Side-chain swaps in a minibinder against DhaM

A loop histidine, lying near a hydrophobic stretch of helical surface, marked the binding site on DhaM, the phosphoryl donor subunit of PEP-dependent dihydroxyacetone kinase 1 from Listeria innocua serovar 6a. All structures and binding effects described here were computed, and none was measured.

Target sequence: MAKPYGVVIISHSKDVAKGVHDIIKEIAPDVSITHAGGTEDGRIGTSFDTVNEAIESNEADKVYTFYDLGSAKMNIETVEEISEKEIILFNAPILEGAYATAAQIQMDEKPEVIAANLKTIEIK

Starting binder, 64 residues: MSRRERIERLIRLLRELKTYIYGSMKEMDENADHASDEDKEEYKSQLRGMLRFYDMLIAELKAQ

This is the structural model for those sequences.
């Protein structure tokens, strides 16, 4: 059965996004995990188009998003304005946040518990 | 896959990520002409935070 929540990993580095994705997929094989990193021409940065594709191609209608810089967050917020998906942002360390969240989704944890746990590692 | 094999695979993936982290910080310094010095330092600070979690996770996996 498909999980009701997915995870999206957004980094300024294509390789970092992929690396985090691969670790998370290992511990949460049934969770839809997508990622974006770098500009469309492969340089360090982010772009709206790559972020939008990572969010919209995720199989889940509700996605937790993790990012490394404010400009990546801004692209996610822009997608949120036009997307039909529920997009959940937490300012949590990208690896720790994605790892904990994907593991909890894999184990069918309740969303209010996932949010409470994420709040404990939120970056101020 | 056995528990031991899963742990070993996670350790390999974490080591690959560590390489990507160092490479991306270097790329941000050298090849991100449009990023401010503040953005470069913030990026490196965030990626160094990932290395702290990496160290903790590696230690936990090896203790199992």
């Amino acid at each position: 059965m498909a999980k009701p929540y997915g995870v999206v990993i957004i980094s300024h580095s294509k390789d970092v996004a992929k690396g985090v994705h691969d670790i998370i997929k290992e511990i949460a094989p049934d969770v839809s995990i997508t990622h974006a990193g770098g500009t469309e021409d492969g340089r360090i940065g982010t772009s709206f188009d790559t972020v939008n594709e990572a969010i919209e191609s995720n199989e889940a209608d509700k996605v937790y998003t993790f990012y490394d810089l404010g400009s990546a967050k801004m692209n996610i917020e822009t997608v949120e304005e036009i997307s039909e998906k529920e997009i959940i942002l937490f300012n949590a360390p990208i690896l720790e946040g994605a790892y904990a969240t994907a593991a909890q989704i894999q184990m069918d944890e309740k969303p209010e518990v996932i949010a409470a746990n994420l709040k404990t590692i939120e970056i101020k | 896959m056995s528990r031991r094999e899963r742990i070993e695979r996670l350790i390999r993936l974490l080591r690959e990520l560590k390489t990507y982290i160092y490479g991306s910080m270097k790329e941000m310094d050298e090849n991100a002409d449009h990023a401010s010095d503040e953005d470069k330092e913030e990026y490196k600070s965030q990626l160094r935070g990932m290395l702290r979690f990496y160290d903790m996770l590696i230690a936990e996996l090896k203790a199992q």

The binder had two helices joined by a loop. Helix 1 ran along the target from Glu26 past Ile23 and Val16 to Ile44, while helix 2 covered target His12, Leu69, Leu95 and Tyr99. Each candidate was built from and compared with the baseline, the best design up to that point. Swapped residues always belong to the binder, and the residues they touch to the target.

1. Leu13 to Asp replaced a helix 1 side chain that rested on target Asp22 and Ile23. The modelled interface deteriorated sharply. The aspartate lost that packing and sat close to target Glu26, so the swap probably exchanged a hydrophobic contact for repulsion between negative charges.

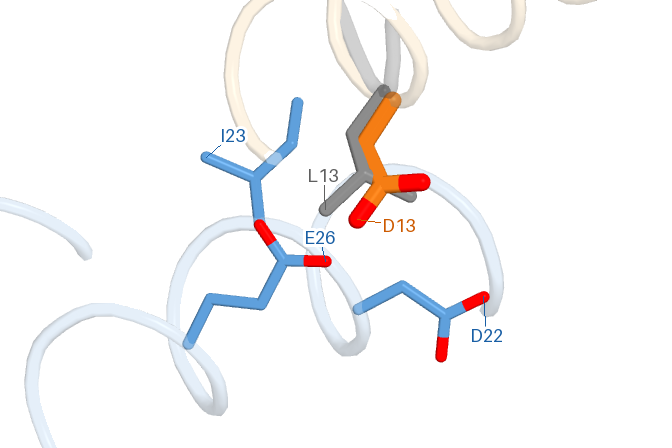
Leu13 to Asp, with the old side chain in gray, the new one in orange, and target Asp22, Ile23 and Glu26 in blue. Throughout, dashed lines are the polar contacts of just the one model drawn; the discussion ignores those that don't recur across predictions.

2. Leu13 to Gln came with Glu42 to Phe and Phe53 to Leu in helix 2. Leu13 had touched target Asp22 and Ile23, Glu42 had met Leu69, and Phe53 had covered Leu95, Glu96 and Tyr99. The combination was predicted to be very damaging. Gln13 kept Ile23 and Phe42 kept Leu69, while Leu53 lay on Pro93 and Glu96. Reduced hydrophobic coverage was a plausible cause, though no swap was isolated.

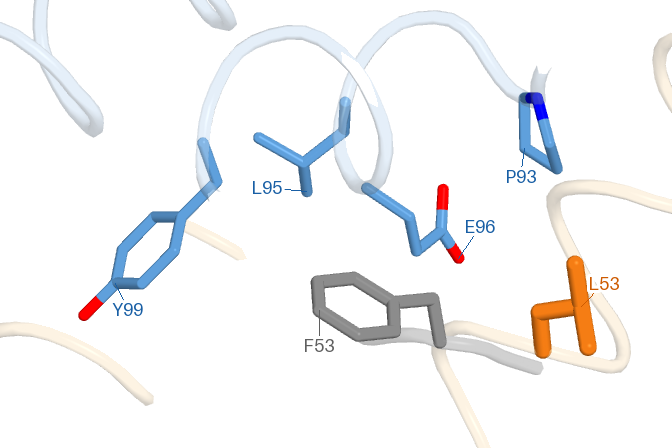
Phe53 to Leu beside target Pro93, Leu95, Glu96 and Tyr99.

3. Leu10 to Asn altered a helix 1 residue lying against target Glu26 and Ile27. The modelled interaction got weaker. Asn10 reached only Glu26, and binder Arg6 lost its salt bridge and hydrogen bond to that residue. A short polar side chain probably covered this patch less well.

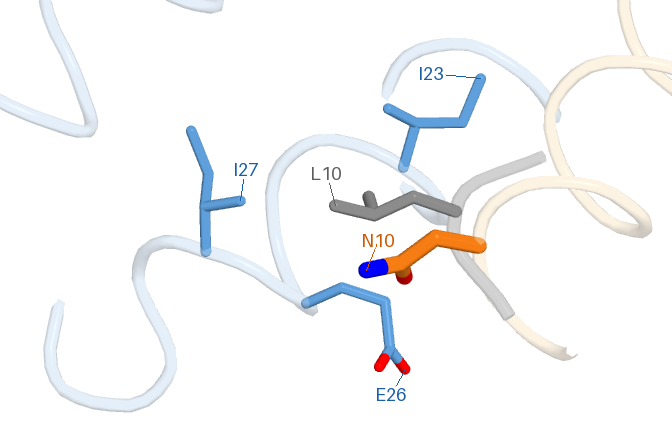
Leu10 to Asn near target Ile23, Glu26 and Ile27.

4. Ser24 to Thr in helix 1 was paired with Asp39 to Glu in helix 2. The serine had grazed target Ser13, Val16 and Ile44, and the aspartate had grazed Leu69. The pair was computed to be unfavorable. Thr24 hydrogen-bonded to Ser13, and Glu39 to His12 and Ser71, but binder Leu17 and Tyr20 each lost some packing. The new bonds may not have repaid those losses.

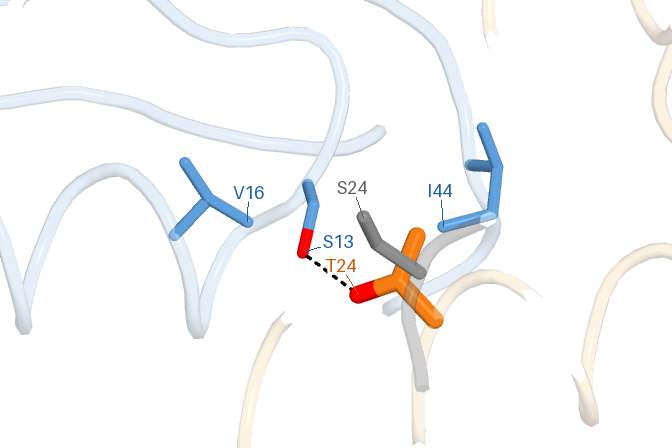
Ser24 to Thr with target Ser13, Val16 and Ile44.

5. Ala32 to Leu in the loop accompanied Glu42 to Tyr and Tyr43 to Val in helix 2. Ala32 had brushed target Ile44, Glu42 had met Leu69, and Tyr43 had nestled among His12, Ile44, Asp68 and Leu69. The modelled interaction became much weaker. Leu32 packed against Ile44 and Tyr42 hydrogen-bonded to Asn91, but Val43 retained only His12 and Leu69. Losing the ring at position 43 may have outweighed the gains.

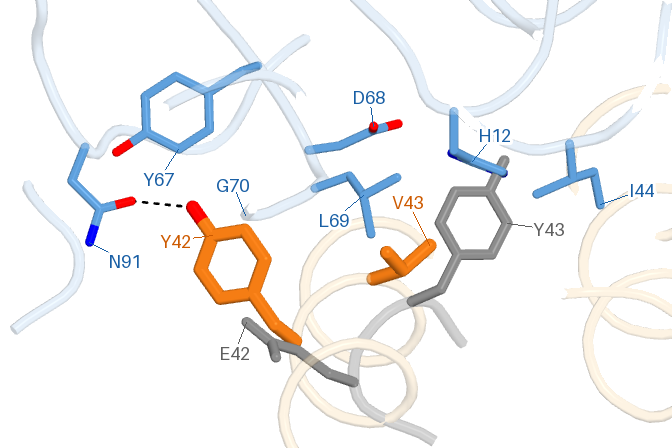
Tyr43 to Val and Glu42 to Tyr among target His12, Ile44, Asp68, Leu69 and Asn91.

6. Tyr20 to Ala removed a helix 1 ring that lay over target Asp15, Val16 and Gly19. The swap was predicted to be tolerated, and the baseline stayed as it was. Alanine still touched Asp15 and Val16, suggesting that the ring added little.

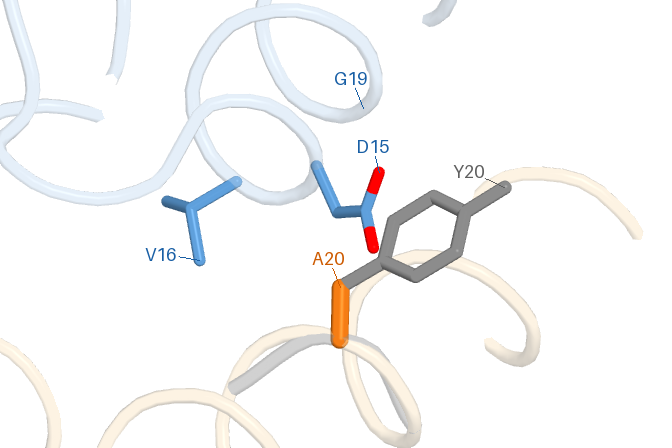
Tyr20 to Ala over target Asp15, Val16 and Gly19.

7. Tyr43 to Phe took the hydroxyl off the ring contacting target His12, Ile44, Asp68 and Leu69. The modelled interaction was essentially unchanged, and the swap was not kept. Phe43 sat against His12, Ser13 and Leu69, so an aromatic ring alone seemed sufficient.

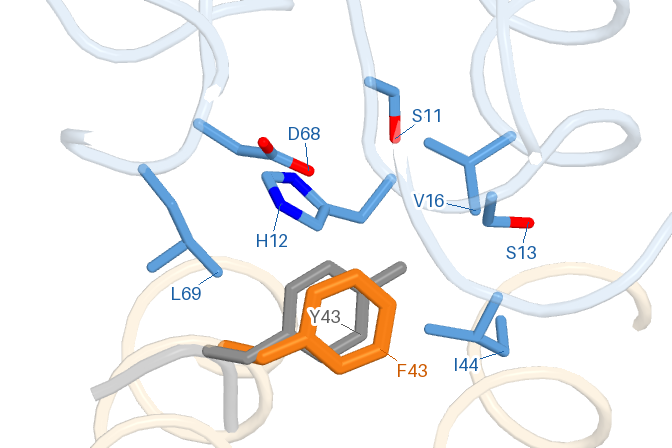
Tyr43 to Phe amid target His12, Ser13, Ile44, Asp68 and Leu69.

8. Gln46 to Arg changed a helix 2 residue that only skimmed target Asp68 and Ile123. The modelled interface improved, and this candidate became the baseline. Arg46 lay against Asp68 and hydrogen-bonded to Asn91 and the backbone of Tyr67 and Asp68. Its reach and multiple hydrogen-bond donors probably suited this loop, as might its positive charge beside an aspartate.

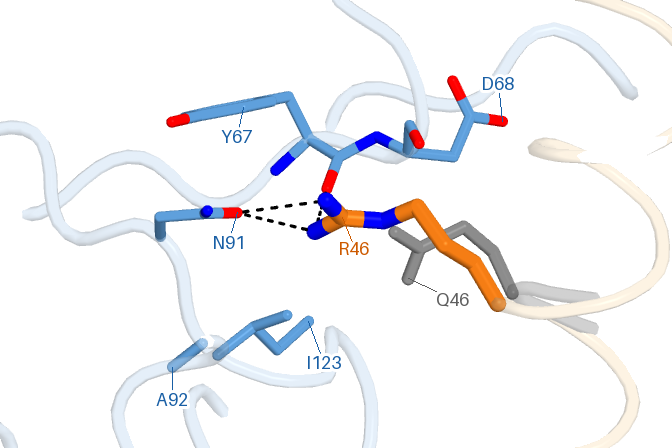
Gln46 to Arg facing target Tyr67, Asp68, Asn91 and Ile123.

9. Arg6 to His and Leu10 to Tyr in helix 1 were combined with Arg46 to Tyr. Arg6 had touched target Glu26, Leu10 had covered Glu26 and Ile27, and Arg46 had bonded to Tyr67, Asp68 and Asn91. The set was computed to be highly unfavorable. The binder could not be placed reliably on the target, leaving no contacts to explain the result.

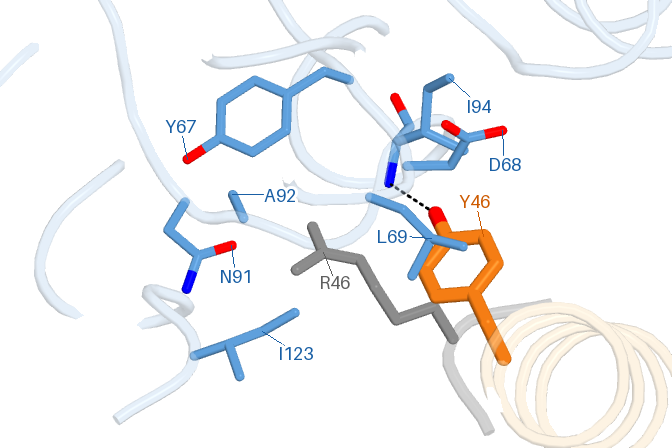
Arg46 to Tyr with target Tyr67, Asp68, Asn91 and Ile94.

10. His34 to Pro changed a loop residue in faint contact with target Ile44 and Gly45. A large deterioration of the modelled interface followed. Pro34 still brushed Ile44, but binder Leu17, Met28 and Arg46 each lost a contact. Proline restricts the backbone and lacks an amide hydrogen, so it may have disturbed how the loop positioned the helices.

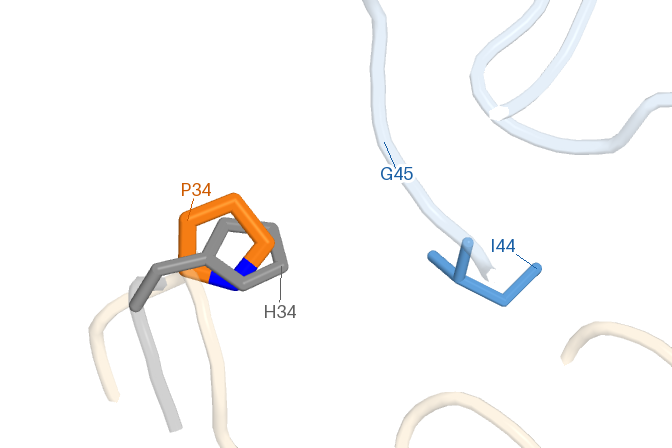
His34 to Pro next to target Ile44 and Gly45.

11. Tyr20 to Asn, Tyr43 to Val and Leu57 to Phe spanned both helices. Tyr20 had covered target Asp15, Val16 and Gly19; Tyr43 had met His12, Ile44, Asp68 and Leu69; Leu57 had touched Tyr99. Together they were predicted to be severely damaging. Asn20 bonded to the Asp15 backbone, Val43 again kept only His12 and Leu69, and Phe57 found no lasting partner. Either loss of helix 2 packing could have contributed.

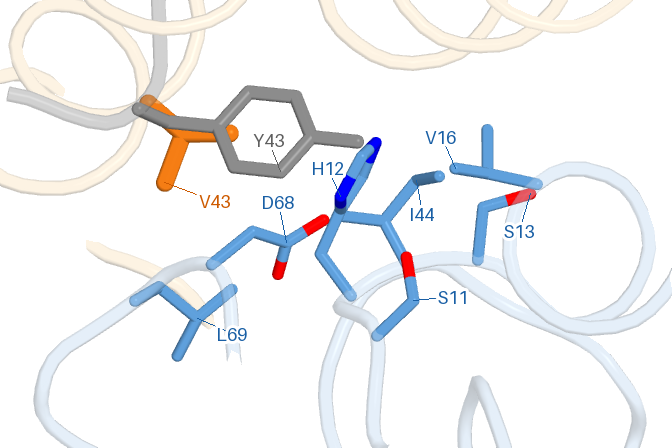
Tyr43 to Val among target His12, Ile44, Asp68 and Leu69.

12. Leu10 to Met replaced the side chain resting on target Glu26 and Ile27. The swap was computed to be neutral and was not carried forward. Met10 touched Ile23 and Glu26, probably supplying comparable nonpolar surface where the asparagine had not.

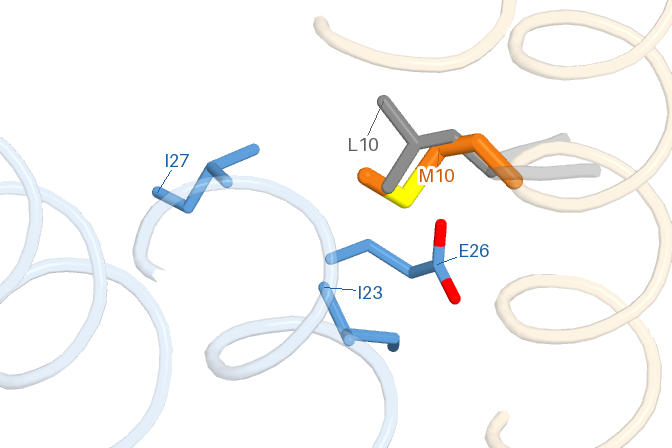
Leu10 to Met beside target Ile23, Glu26 and Ile27.

13. Leu10 to Arg and Tyr20 to Ala came with Ala35 to Leu in the loop. Leu10 had met target Glu26 and Ile27, Tyr20 had covered Asp15, Val16 and Gly19, and Ala35 had lacked a consistent partner. The modelled interaction got stronger, and all three entered the baseline. Arg10 formed a salt bridge with Glu26 and bonded to its backbone, Ala20 kept Asp15 and Val16, and Leu35 grazed His12 and Ile44. Binder His34 also gained a hydrogen bond to target Arg43. Charge pairing or a better-seated loop could have been responsible.

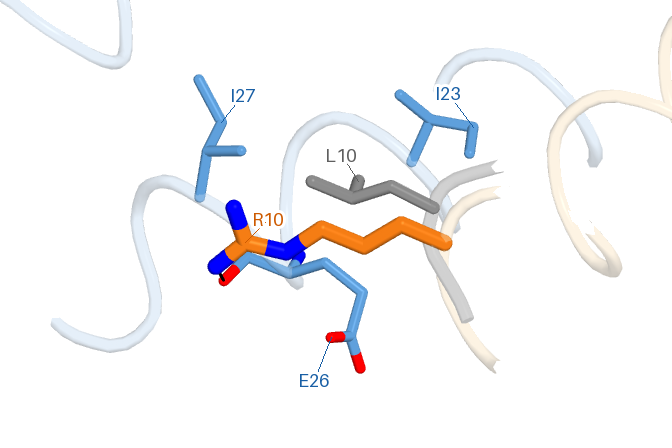
Leu10 to Arg near target Ile23, Glu26 and Ile27.

14. Ser24 to Thr and Asp39 to Glu returned on this baseline, where Ser24 skimmed target Ser13, Val16 and Ile44, and Asp39 skimmed Leu69. The modelled interface deteriorated greatly. Thr24 bonded to Ser13, while Glu39 only brushed Leu69. Binder Arg10 lost its salt bridge and hydrogen bond to target Glu26, which may have mattered, though the contacts did not clearly explain so large a decline.

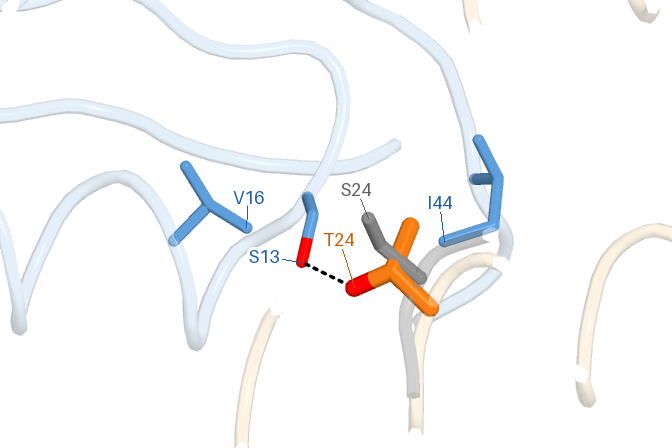
Ser24 to Thr beside target Ser13, Val16 and Ile44.

15. Ser24 to Thr was next paired with Tyr54 to Ile in helix 2. Ser24 had lightly touched target Ser13, Val16 and Ile44, and Tyr54 had scarcely reached Leu95. This pair was predicted to be advantageous and joined the baseline. Thr24 again bonded to Ser13, and Ile54 settled against Leu95. The branched hydrophobic side chain plausibly fitted there better than tyrosine, although neither swap was tested alone.

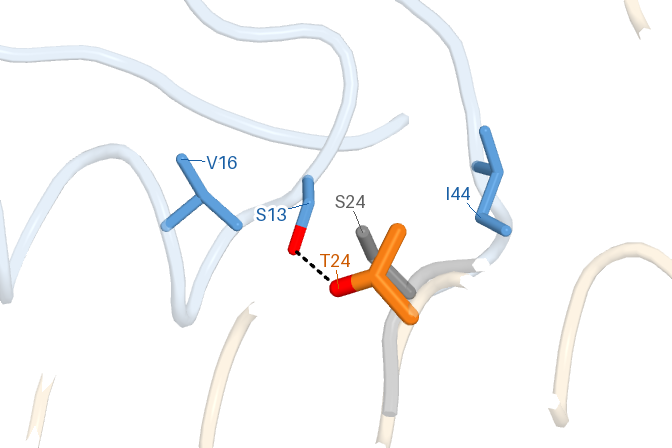
Ser24 to Thr near target Ser13, Val16 and Ile44.

16. Asp39 to Val, Tyr43 to Lys and Arg46 to Tyr all fell in helix 2. Asp39 had rested on target Leu69, and Arg46 had engaged Asp68 and Asn91. In this baseline, Tyr43 supplemented its packing with hydrogen bonds to Ser11, Asp68 and the Ser13 backbone. The modelled interaction got far weaker. Val39 made no stable contact, Lys43 kept only His12 and Leu69, and Tyr46 exchanged the Asn91 bond for one to the Ile94 backbone. Disrupting two well-connected positions at once was the likely cost.

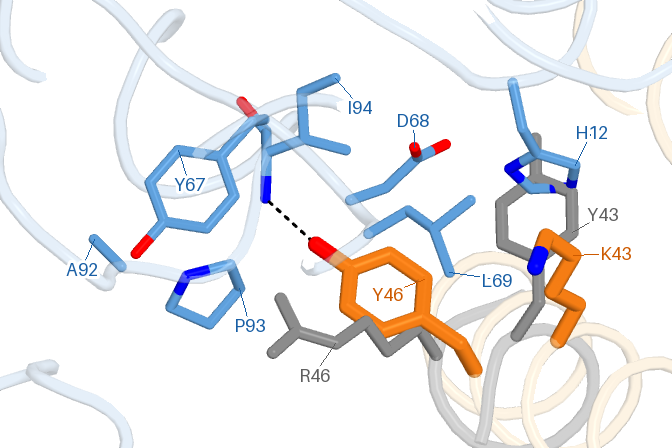
Tyr43 to Lys and Arg46 to Tyr with target His12, Asp68, Leu69 and Ile94.

17. Asp39 to Glu and Tyr43 to Phe changed the aspartate on target Leu69 and the tyrosine bonded to Ser11, Ser13 and Asp68. The pair was predicted to be tolerated, and the baseline was retained. Glu39 merely grazed Leu69, while Phe43 lost the hydrogen bonds but still packed against His12, Ile44, Asp68 and Leu69. The ring again seemed to matter more than its hydroxyl, and Glu39 was apparently not harmful in every setting.

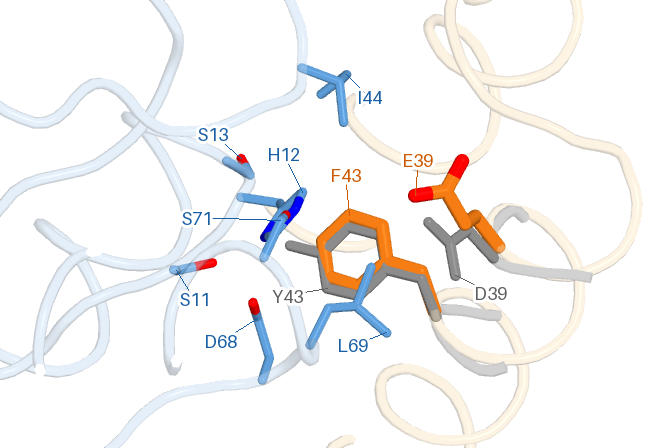
Tyr43 to Phe and Asp39 to Glu among target Ser11, His12, Asp68 and Leu69.

Candidate 15 was the best design overall, with a confidently modelled interface and a predicted interaction far stronger than that of the start. It carried Leu10 to Arg, Tyr20 to Ala, Ser24 to Thr, Ala35 to Leu, Gln46 to Arg and Tyr54 to Ile.

Final binder: MSRRERIERRIRLLRELKTAIYGTMKEMDENADHLSDEDKEEYKSRLRGMLRFIDMLIAELKAQ

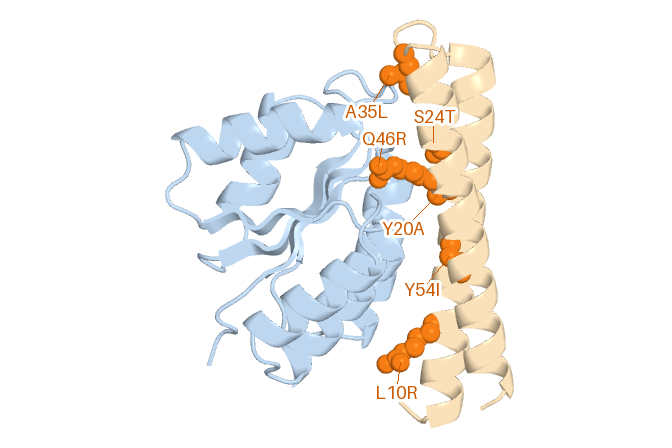
The whole final complex, with the target in pale blue, the binder in pale orange and side chains that differ from the start as orange spheres.

The predictions favored a hydrophobic binder face with polar contacts around it. Binder Leu13, Leu14 and Leu17 covered the target helix bearing Val16 and Ile23, while binder Met50, Phe53, Ile54 and Leu57 covered the patch around target Leu95 and Tyr99. Position 43 appeared to need an aromatic ring, either Tyr or Phe, beside target His12. Arginine at 46, reaching target Asp68 and Asn91, gave the only predicted gain traceable to a single swap. Position 10 suited Leu or Met, or Arg in combination with other swaps, and alanine sufficed at 20. Thr24 featured in a gain only alongside Ile54.

The predictions argued against an acid at binder position 13 near target Glu26, a short polar residue at 10 and proline at 34. Val or Lys at 43 and Tyr at 46 also looked best avoided, though that evidence came only from combined swaps.